User: A binder for this site faces mixed chemistry: acidic side chains that call for positive charge or hydrogen bonds, next to small greasy patches that offer nothing polar to hold. The target is an ABM domain-containing protein from Micrococcaceae, and the binder is a nanobody. Which mutations help it?
Target sequence: MIRTQLPLKTRPGLVQGVLDFYADRGILARSLAQPGCLAAEIRVPLPVQDYVVVSAVWESESAYQSWVGNPERATAAKDLNALLDNAEDHLGDAEISVIHDFRAARPGSTAS
Starting nanobody: QVQLQESGGGLEQAGDSLRLSCAASGLAFSRRNMGWFRQAPGKEREFVAYISSTGGFTYYTNSVKGRFTISRDNAKNTVYLQMNSLKPEDTAVYYCARVPNLFGRESVEGAKYWGQGTQVTVSS

A model of the two together, with the target as the first chain:
């Protein structure tokens, strides 16, 4: 099981533009619908700067790479690129980590 | 400055093997997905092979599957293309490039930092 973290530097003032793009195109829902995708999120680091991180959890690197090769993803990426600051090499490829241990609080367990 | 330099090309006979190398400098190589592309005379540059930054995933165009193997050595900032069972149709200039995740695995349009290329010629 792996986690991917894709940093996206936005053009100045366009963090909300990127968030709206992801929501309007349903990109997280599309990635979650891919075989082997277990979770997806988009984060805005604090304090807010021109920067977001797209993260997902996958059963395998091969599952993630099938999403990378998906033509629908490539089509959306062309439009997304207009919102991003792609100067030189400071946009990284996704960092890929093996999830060694994972724990979450159980939702809805409280009574009061 | 990012520089990619291909080497190892040459004149081969059909059925022979050849190994190409691509040395990278000025690039955070271990964090980058890489690819091999080729351009035959009078044709457009086309995708050949892709390797993820971890080396854990590879992908090939159909015409080279089972014959070509892409690999990488992150300690040496080098990507390789092992070409076995060469055919005359493999004759081309071979290029390596960075393949950003955002643009998929095989996009010539999205590829960055093209090297000068290395000529591979396969005679029948």
């Amino acid at each position: 099981m792996i986690r991917t973290q894709l940093p996206l530097k936005t053009r100045p003032g366009l963090v909300q533009g990127v968030l709206d793009f992801y929501a309007d195109r349903g990109i997280l829902a599309r990635s979650l619908a891919q075989p082997g995708c277990l979770a997806a999120e988009i984060r805005v680091p604090l304090p807010v700067q021109d920067y977001v991180v797209v993260s997902a959890v996958w059963e395998s690197e091969s599952a993630y790479q099938s999403w990378v090769g998906n033509p629908e993803r490539a089509t959306a990426a062309k439009d997304l690129n207009a919102l991003l600051d792609n100067a030189e090499d400071h946009l990284g490829d996704a960092e890929i980590s093996v999830i060694h241990d994972f724990r979450a609080a159980r939702p809805g367990s409280t009574a009061s | 400055q990012v520089q990619l330099q291909e080497s190892g090309g040459g004149l081969e006979q059909a059925g022979d093997s050849l190994r190409l190398s691509c040395a990278a400098s000025g690039l955070a190589f271990s964090r980058r997905n890489m690819g091999w592309f080729r351009q035959a005379p009078g044709k457009e540059r086309e995708f050949v092979a892709y390797i993820s930054s971890t080396g854990g995933f590879t992908y090939y165009t159909n015409s080279v599957k089972g014959r070509f193997t892409i690999s990488r050595d992150n300690a040496k900032n080098t990507v390789y293309l092992q070409m076995n069972s060469l055919k005359p149709e493999d004759t081309a200039v071979y290029y390596c490039a960075r393949v950003p995740n955002l643009f998929g695995r095989e996009s010539v349009e999205g590829a960055k930092y093209w090297g000068q290329g290395t000529q591979v010629t396969v005679s029948s």

Reply: First, a caution: a computer model predicts both the complexes and how binding changes, and no experiment stands behind either. Binder residues are numbered straight along the chain, not by an antibody scheme.

In the starting model, CDR1 and CDR3 face the target's acids Asp89 and Asp93. Binder Arg32 forms a salt bridge with Asp89, Arg98 forms salt bridges with both, and Asn33 hydrogen-bonds to Asp93. CDR2 covers target Glu61 and Gln65 with Tyr50, Ser52, Thr54 and Phe57. In CDR3, Leu102 rests on Ala77 and Arg105 lies against Gly69. Each round is compared with the incumbent, the best design so far.

User: Start in CDR1. What does Ala28Asn + Asn33Phe do?

Reply: It is computed to be highly unfavorable, so the starting design remains the incumbent. Ala28 makes only slight contact with Asp89. Asn33 does more, bonding to Asp93 through both its backbone and its side chain. With the mutations, the model can't place either residue reliably. A likely factor is that phenylalanine's side chain can't hydrogen-bond to an acid, though the pair doesn't separate the two changes.

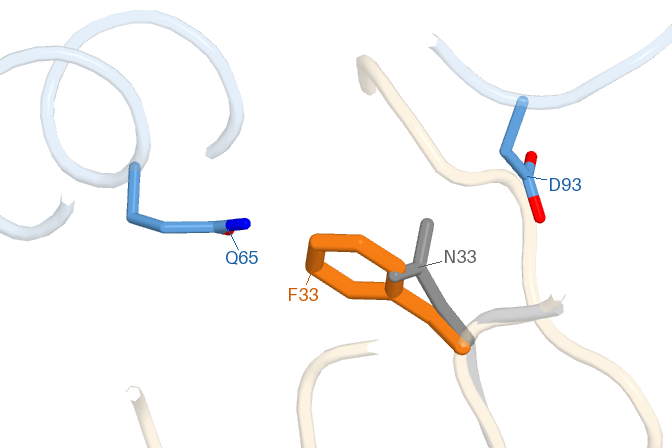
Close-up of Asn33Phe laid onto the earlier design's pose, with the old side chain in gray, the new one in orange and target residues Gln65 and Asp93 in blue. These views use one predicted model apiece and draw its polar contacts as dashes; only those that persist from model to model count as bonds in the text.

User: Next, Ser52Asn in CDR2 + Leu102Phe in CDR3?

Reply: This pair is predicted to weaken binding, and the incumbent stays. Asn52 keeps the hydrogen bond to Glu61. Phe102 reaches much more of the target than Leu102 did, touching Leu8, Ala77, Leu80, Asn81, Leu84 and Gly92. But Tyr50 loses its contacts with Gln65, and Thr54 loses its hydrogen bond to Glu61. Perhaps the bulkier ring gains its contacts at CDR2's expense.

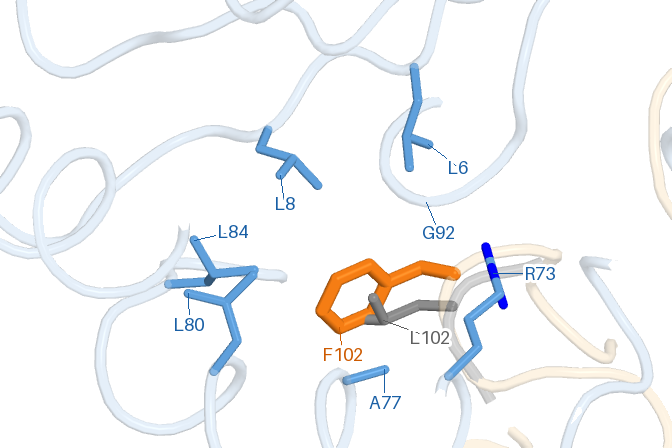
Close-up of Leu102Phe with target residues Leu6, Leu8, Arg73, Ala77, Leu80, Leu84 and Gly92.

User: What about two CDR3 mutations, Val99Ala + Arg105Lys?

Reply: A large predicted loss, so nothing is carried forward. Val99 has only a light touch on Asp93. Arg105 matters more in the model: its side chain hydrogen-bonds to the backbone of Gln65 and lies against Gly69. Neither replacement gets a dependable position. Lysine keeps the positive charge, so charge alone is probably not what Arg105 contributes, though Val99Ala may share the blame.

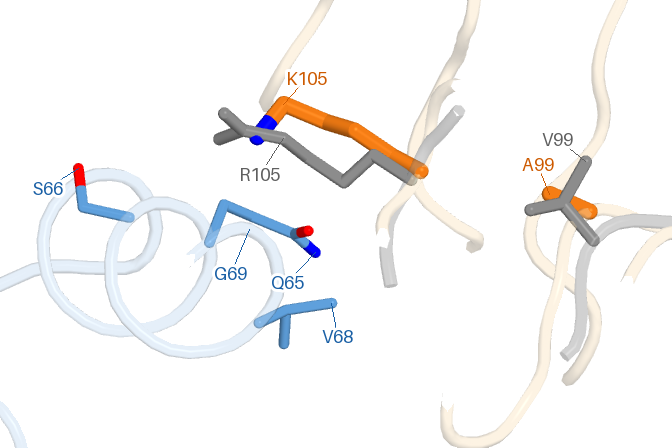
Close-up of Arg105Lys and Val99Ala with target residues Gln65, Ser66, Val68 and Gly69.

User: And Asn101Ser + Arg105Leu?

Reply: Together they are predicted to be beneficial, and this design becomes the incumbent. Ser101 keeps the backbone hydrogen bonds to Arg73 and Asp93 that Asn101 made. Leu105 gives up the bond to Gln65's backbone but now covers both Val68 and Gly69. A greasy side chain plausibly suits that nonpolar spot better than a charged one. The round doesn't show how much each mutation contributes.

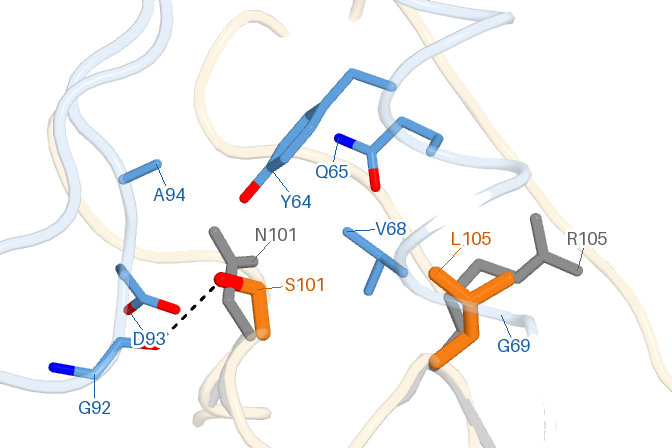
Close-up of Asn101Ser and Arg105Leu with target residues Tyr64, Gln65, Val68, Gly69, Gly92, Asp93 and Ala94.

User: On that new incumbent, what does Arg31Gly + Asn33Tyr do in CDR1?

Reply: The pair is computed to be strongly unfavorable, so the incumbent is unchanged. Both original residues sit at the edge of Asp93 with only light contact, and both replacements lose any reliable placement. Glycine removes a positive charge near an acid, which may hurt. Tyrosine is also much larger than asparagine, and the result can't be pinned on either one.

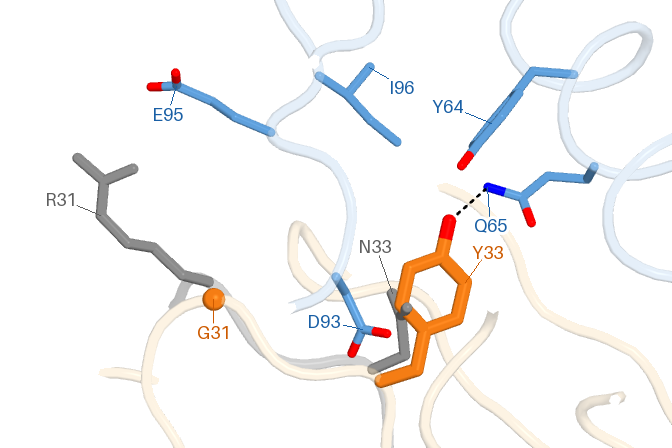
Close-up of Asn33Tyr and Arg31Gly with target residues Tyr64, Gln65, Asp93, Glu95 and Ile96.

User: Now Leu105Val + Tyr113Thr, both in CDR3?

Reply: Binding is predicted to weaken, and the incumbent stays. Val105 still meets Val68 and Gly69. Tyr113 had hydrogen-bonded to Asp89, while Thr113 bonds to Glu88 instead. Arg32, Arg98 and Ser101 even pick up new polar contacts, so the contact list doesn't explain the loss. Both new side chains are smaller, which may leave the surface less well covered.

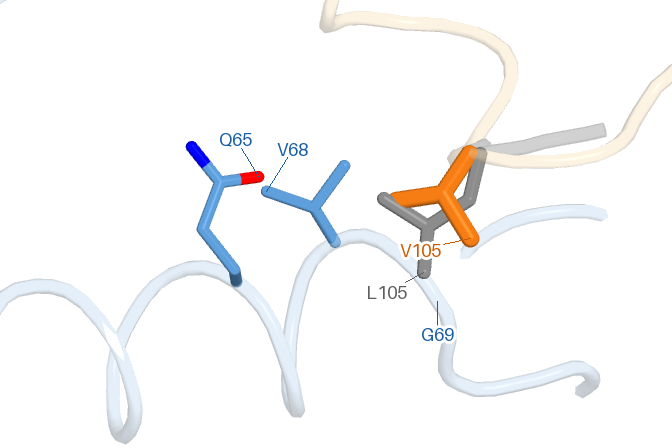
Close-up of Leu105Val with target residues Gln65, Val68 and Gly69.

User: What happens with Val99Ala + Leu102Pro?

Reply: A large predicted loss; the incumbent holds. The whole pose shifts. Pro102 leaves Ala77 and ends up against Val68 and Gly69, while Ala99 has no lasting contact. Ser101 loses its backbone hydrogen bonds to Arg73 and Asp93, and Arg98 loses its bond to the backbone of Leu91. Proline's rigid ring may force the loop into a different shape, but Val99Ala changes at the same time.

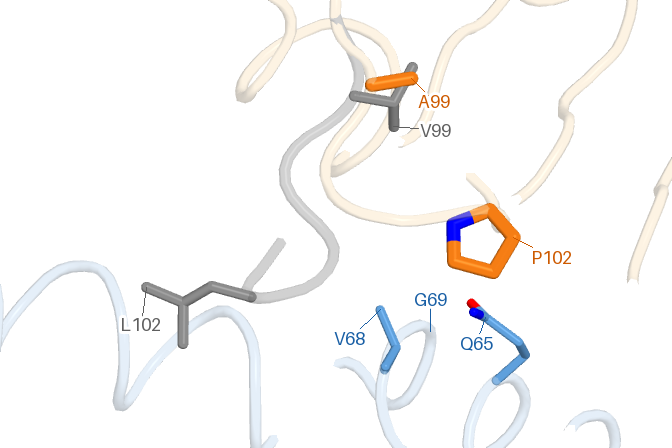
Close-up of Leu102Pro and Val99Ala, the old binder laid onto the new pose, with target residues Gln65, Val68 and Gly69.

User: Back to CDR2: Tyr50Lys + Ser52Leu?

Reply: These are predicted to be deleterious, and neither is kept. Tyr50's hydrogen bond to Gln65 disappears, and Lys50 finds no stable partner. Ser52's hydrogen bond to Glu61 goes too, leaving Leu52 grazing Glu61, Gln65 and Ile96. Thr54 also loses its contacts with Glu61. New CDR1 contacts with Asp89 and Asp93 don't make up for this in the prediction. Leucine can't hydrogen-bond through its side chain, a plausible handicap beside an acid.

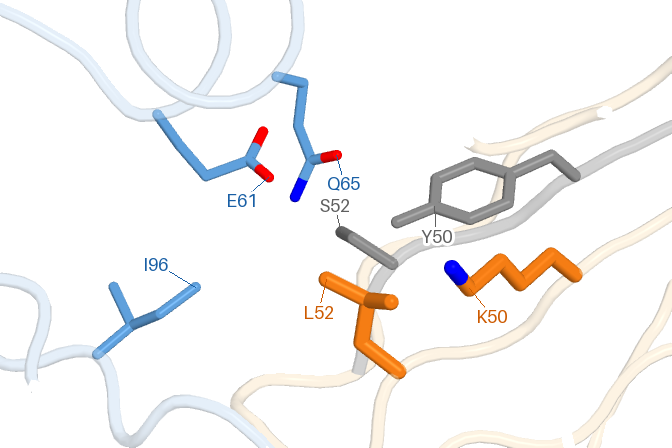
Close-up of Ser52Leu and Tyr50Lys with target residues Glu61, Gln65 and Ile96.

User: How about Tyr50Arg + Thr54Ser?

Reply: This is a predicted loss as well, so the incumbent stays. Arg50 does keep the hydrogen bond to Gln65. The visible damage is at 54: Thr54 hydrogen-bonds to Glu61 and rests on both Glu61 and Ile96, while Ser54 merely brushes Glu61. Serine lacks threonine's methyl group, which may account for the lost contact with Ile96. Losing Tyr50's aromatic ring could matter too.

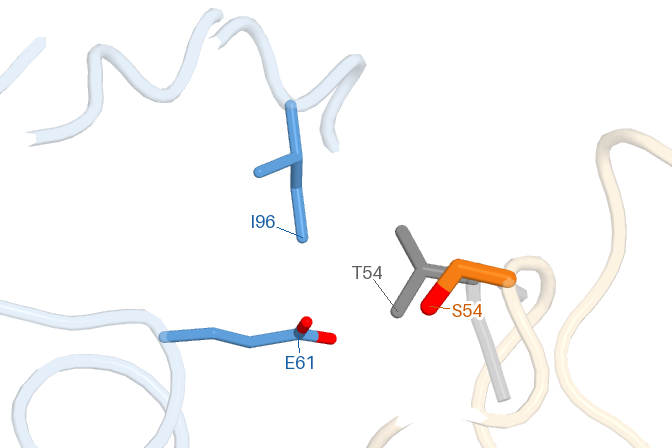
Close-up of Thr54Ser with target residues Glu61 and Ile96.

User: What do two small changes do, Gly56Ala in CDR2 + Gly104Ala in CDR3?

Reply: They are computed to be highly unfavorable despite their size, and the incumbent remains. Both positions make only marginal contact before and after. Thr54 loses its contact with Glu61 and Ile96, yet Ser101 gains contacts with Asp93 and Ala94, and Glu109 gains a salt bridge with Lys78. Those contacts don't account for so large a drop. One possibility is that the loops need glycine's flexibility.

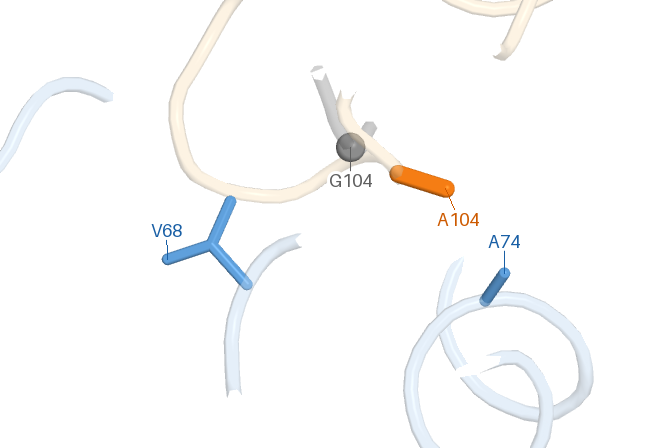
Close-up of Gly104Ala with target residues Val68 and Ala74.

User: And Phe57Leu + Leu102Gln?

Reply: Predicted binding falls sharply, and the incumbent is kept. Phe57 lies over Ser62 and Gln65, and Leu102 over Ala77. Neither replacement is placed with confidence. Leucine lacks phenylalanine's flat ring, and glutamine puts a polar group where a greasy one faced alanine. Either could contribute, and this round can't say which does.

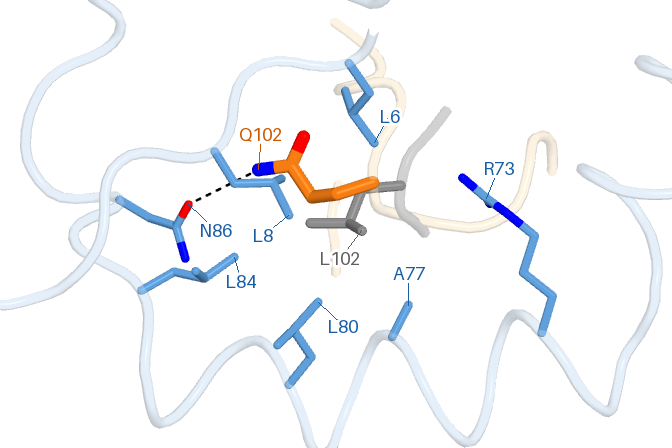
Close-up of Leu102Gln with target residues Leu6, Leu8, Arg73, Ala77, Leu80, Leu84 and Asn86.

User: Then Ser52Thr + Leu102Gly?

Reply: Strongly deleterious, according to the model, so there is no new incumbent. Ser52's bond to Glu61 and Leu102's contact with Ala77 both give way to uncertain placements. Thr52 still carries a hydroxyl, so the ability to hydrogen-bond isn't what is lost there. Gly102 has no side chain to cover Ala77, which may be the more serious change.

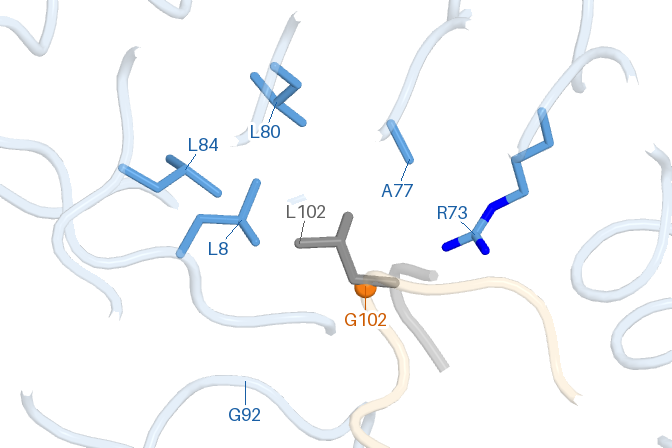
Close-up of Leu102Gly with target residues Leu8, Arg73, Ala77, Leu80, Leu84 and Gly92.

User: What does Arg31Ser + Leu105Gln do?

Reply: A large loss is predicted, and the incumbent stands. Ser31 and Gln105 both lack a lasting hold on the target, so the cover over Val68 and Gly69 is gone. CDR2 suffers as well: Tyr50 loses its bond to Gln65, and Phe57 its contact with Ser62. Polar glutamine is probably a poor match for the greasy patch, though Arg31's lost charge near Asp93 may add to the harm.

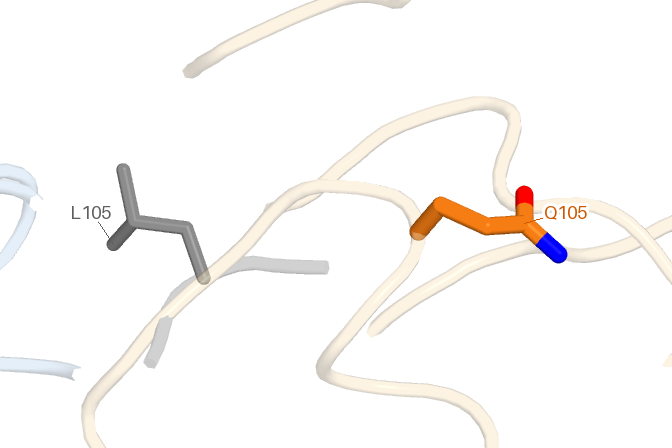
Close-up of Leu105Gln, the old binder laid onto the new pose, with no target residue close enough to be drawn.

User: Next, Ser52Pro + Gly104Ala?

Reply: The model rates this pair far below the incumbent, which is unchanged. Pro52 only skims Glu61 and Gln65, having lost serine's hydrogen bond to Glu61. Proline's side chain has no group to form one. Ala104 shifts its light contact from Arg73 to Ala74 while still grazing Val68. Ser101 gains a bond to the backbone of Ala94, but that doesn't rescue the prediction.

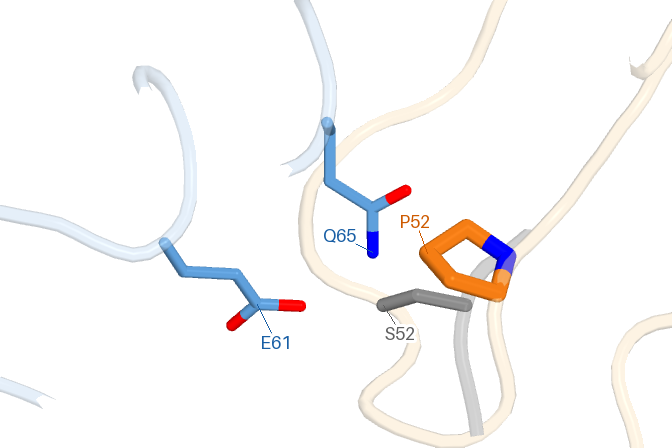
Close-up of Ser52Pro with target residues Glu61 and Gln65.

User: And the CDR3 pair Leu102Gly + Gly104Ser?

Reply: It is computed to be very unfavorable, and the incumbent remains. Leu102's contact with Ala77 and Gly104's light touch on Val68 and Arg73 are both replaced by unreliable placements. Stripping the side chain at 102 while adding one at 104 may upset both the greasy contact and the loop's shape, but the round can't weigh one against the other.

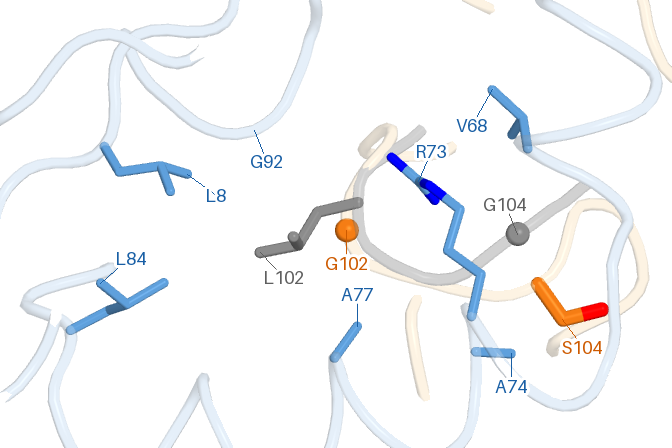
Close-up of Leu102Gly and Gly104Ser laid onto the earlier design's pose, with target residues Leu8, Val68, Arg73, Ala74, Ala77, Leu84 and Gly92.

User: What about Arg32Phe in CDR1 + Pro100Ser in CDR3?

Reply: This is a predicted gain, and the pair is carried forward as the new incumbent. Arg32 gives up its salt bridge with Asp89, and Phe32 lies against Gly92 instead. Nearby, Arg31 now bonds to the backbones of Leu91 and Asp93, and Asn33 sits closer against Asp93. Ser100, like Pro100, only grazes Asp93. There are costs: Arg98 loses its bond to Leu91's backbone, and Leu102 its contact with Ala77. The new CDR1 contacts may outweigh them, but the two mutations aren't separated.

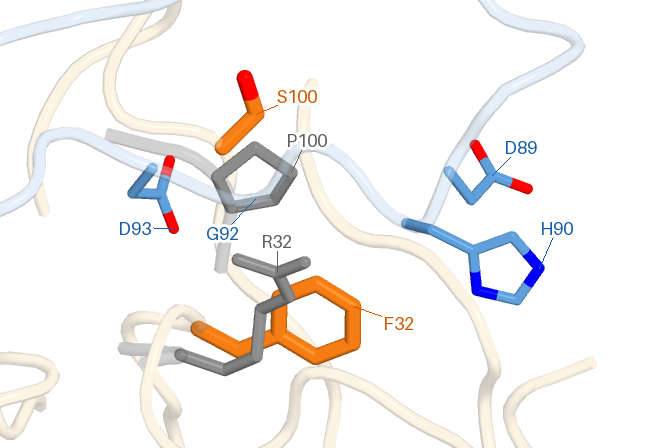
Close-up of Arg32Phe and Pro100Ser with target residues Asp89, His90, Gly92 and Asp93.

User: On this incumbent, what does Arg98Asn + Ser100Phe do?

Reply: Binding is predicted to weaken severely, so neither mutation is kept. Arg98 holds a salt bridge with Asp93, while Ser100 only grazes that residue. Neither Asn98 nor Phe100 is confidently placed. Asparagine is uncharged and can't replace the salt bridge, a likely part of the loss, although the bulky phenylalanine may also contribute.

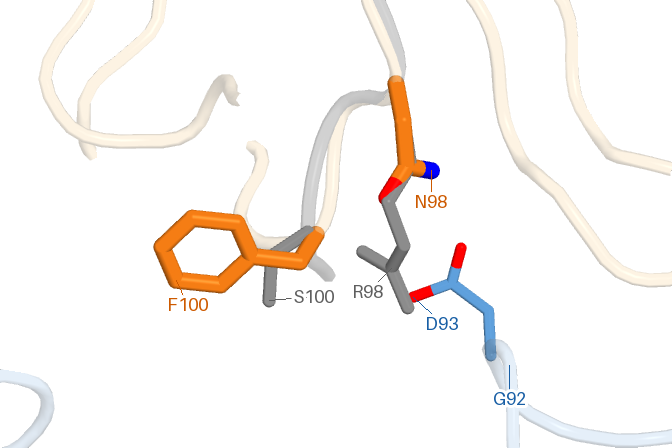
Close-up of Ser100Phe and Arg98Asn laid onto the earlier design's pose, with target residues Gly92 and Asp93.

User: That was the last round. Which design stands, and how does it hold the target?

Reply: The best design is the starting nanobody with Arg32Phe + Pro100Ser + Asn101Ser + Arg105Leu. It is predicted to bind better than the start, and its modelled interface is confident.
Final design: QVQLQESGGGLEQAGDSLRLSCAASGLAFSRFNMGWFRQAPGKEREFVAYISSTGGFTYYTNSVKGRFTISRDNAKNTVYLQMNSLKPEDTAVYYCARVSSLFGLESVEGAKYWGQGTQVTVSS

Arg31, Asn33, Arg98 and Ser101 gather around Asp93, and Phe32 covers Gly92. Ser52 and Thr54 bond to Glu61, while Tyr50 bonds to Gln65. Leu105 covers Val68 and Gly69, and Phe103 covers Ala77 and Asn81. At the edge, Glu109 pairs with Lys78, and Lys112 and Tyr113 hold Asp89.

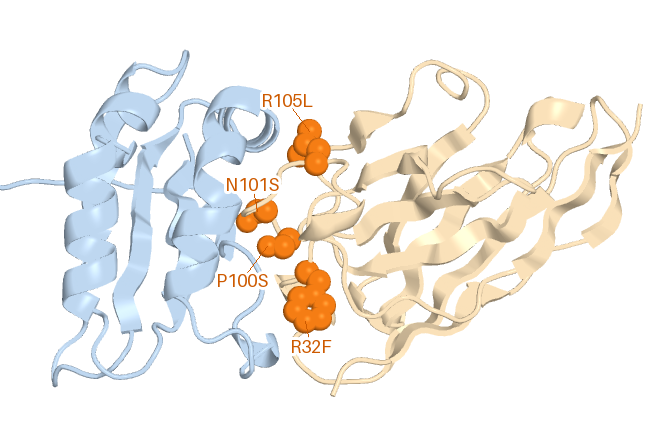
The whole final complex, with the target in pale blue, the binder in pale orange and the side chains that differ from the start as orange spheres.

User: So what does this target want from a binder?

Reply: Every round changes two positions, so these are leanings in the predictions, not isolated effects.

Around Asp93, they favor arginine at 98 and 31 and a compact polar asparagine at 33. Both aromatic replacements at 33 come with large losses. Position 32 is different: phenylalanine in place of arginine is part of a predicted gain, so not every positive charge near the acids needs keeping.

Over Glu61 and Gln65, they favor Ser52, Thr54, Tyr50 and Phe57. Hydrogen bonding alone isn't enough: Asn52 and Arg50 keep their bonds, yet both appear in losing pairs, as does Thr52 with its hydroxyl.

Against Val68 and Gly69, position 105 seems to want a greasy side chain of leucine's size. Valine accompanies a loss and glutamine a larger one. Position 102 is less clear. Phenylalanine, proline, glutamine and glycine all appear in losing pairs, which favors leucine, yet the final model shows no notable contact for it.

The predictions advise against adding even a small side chain at Gly104, which features in three heavy losses, and against trading away Arg98's charge. They favor keeping the polar grip on Glu61 and Asp93 while fitting greasy side chains only where the target is greasy.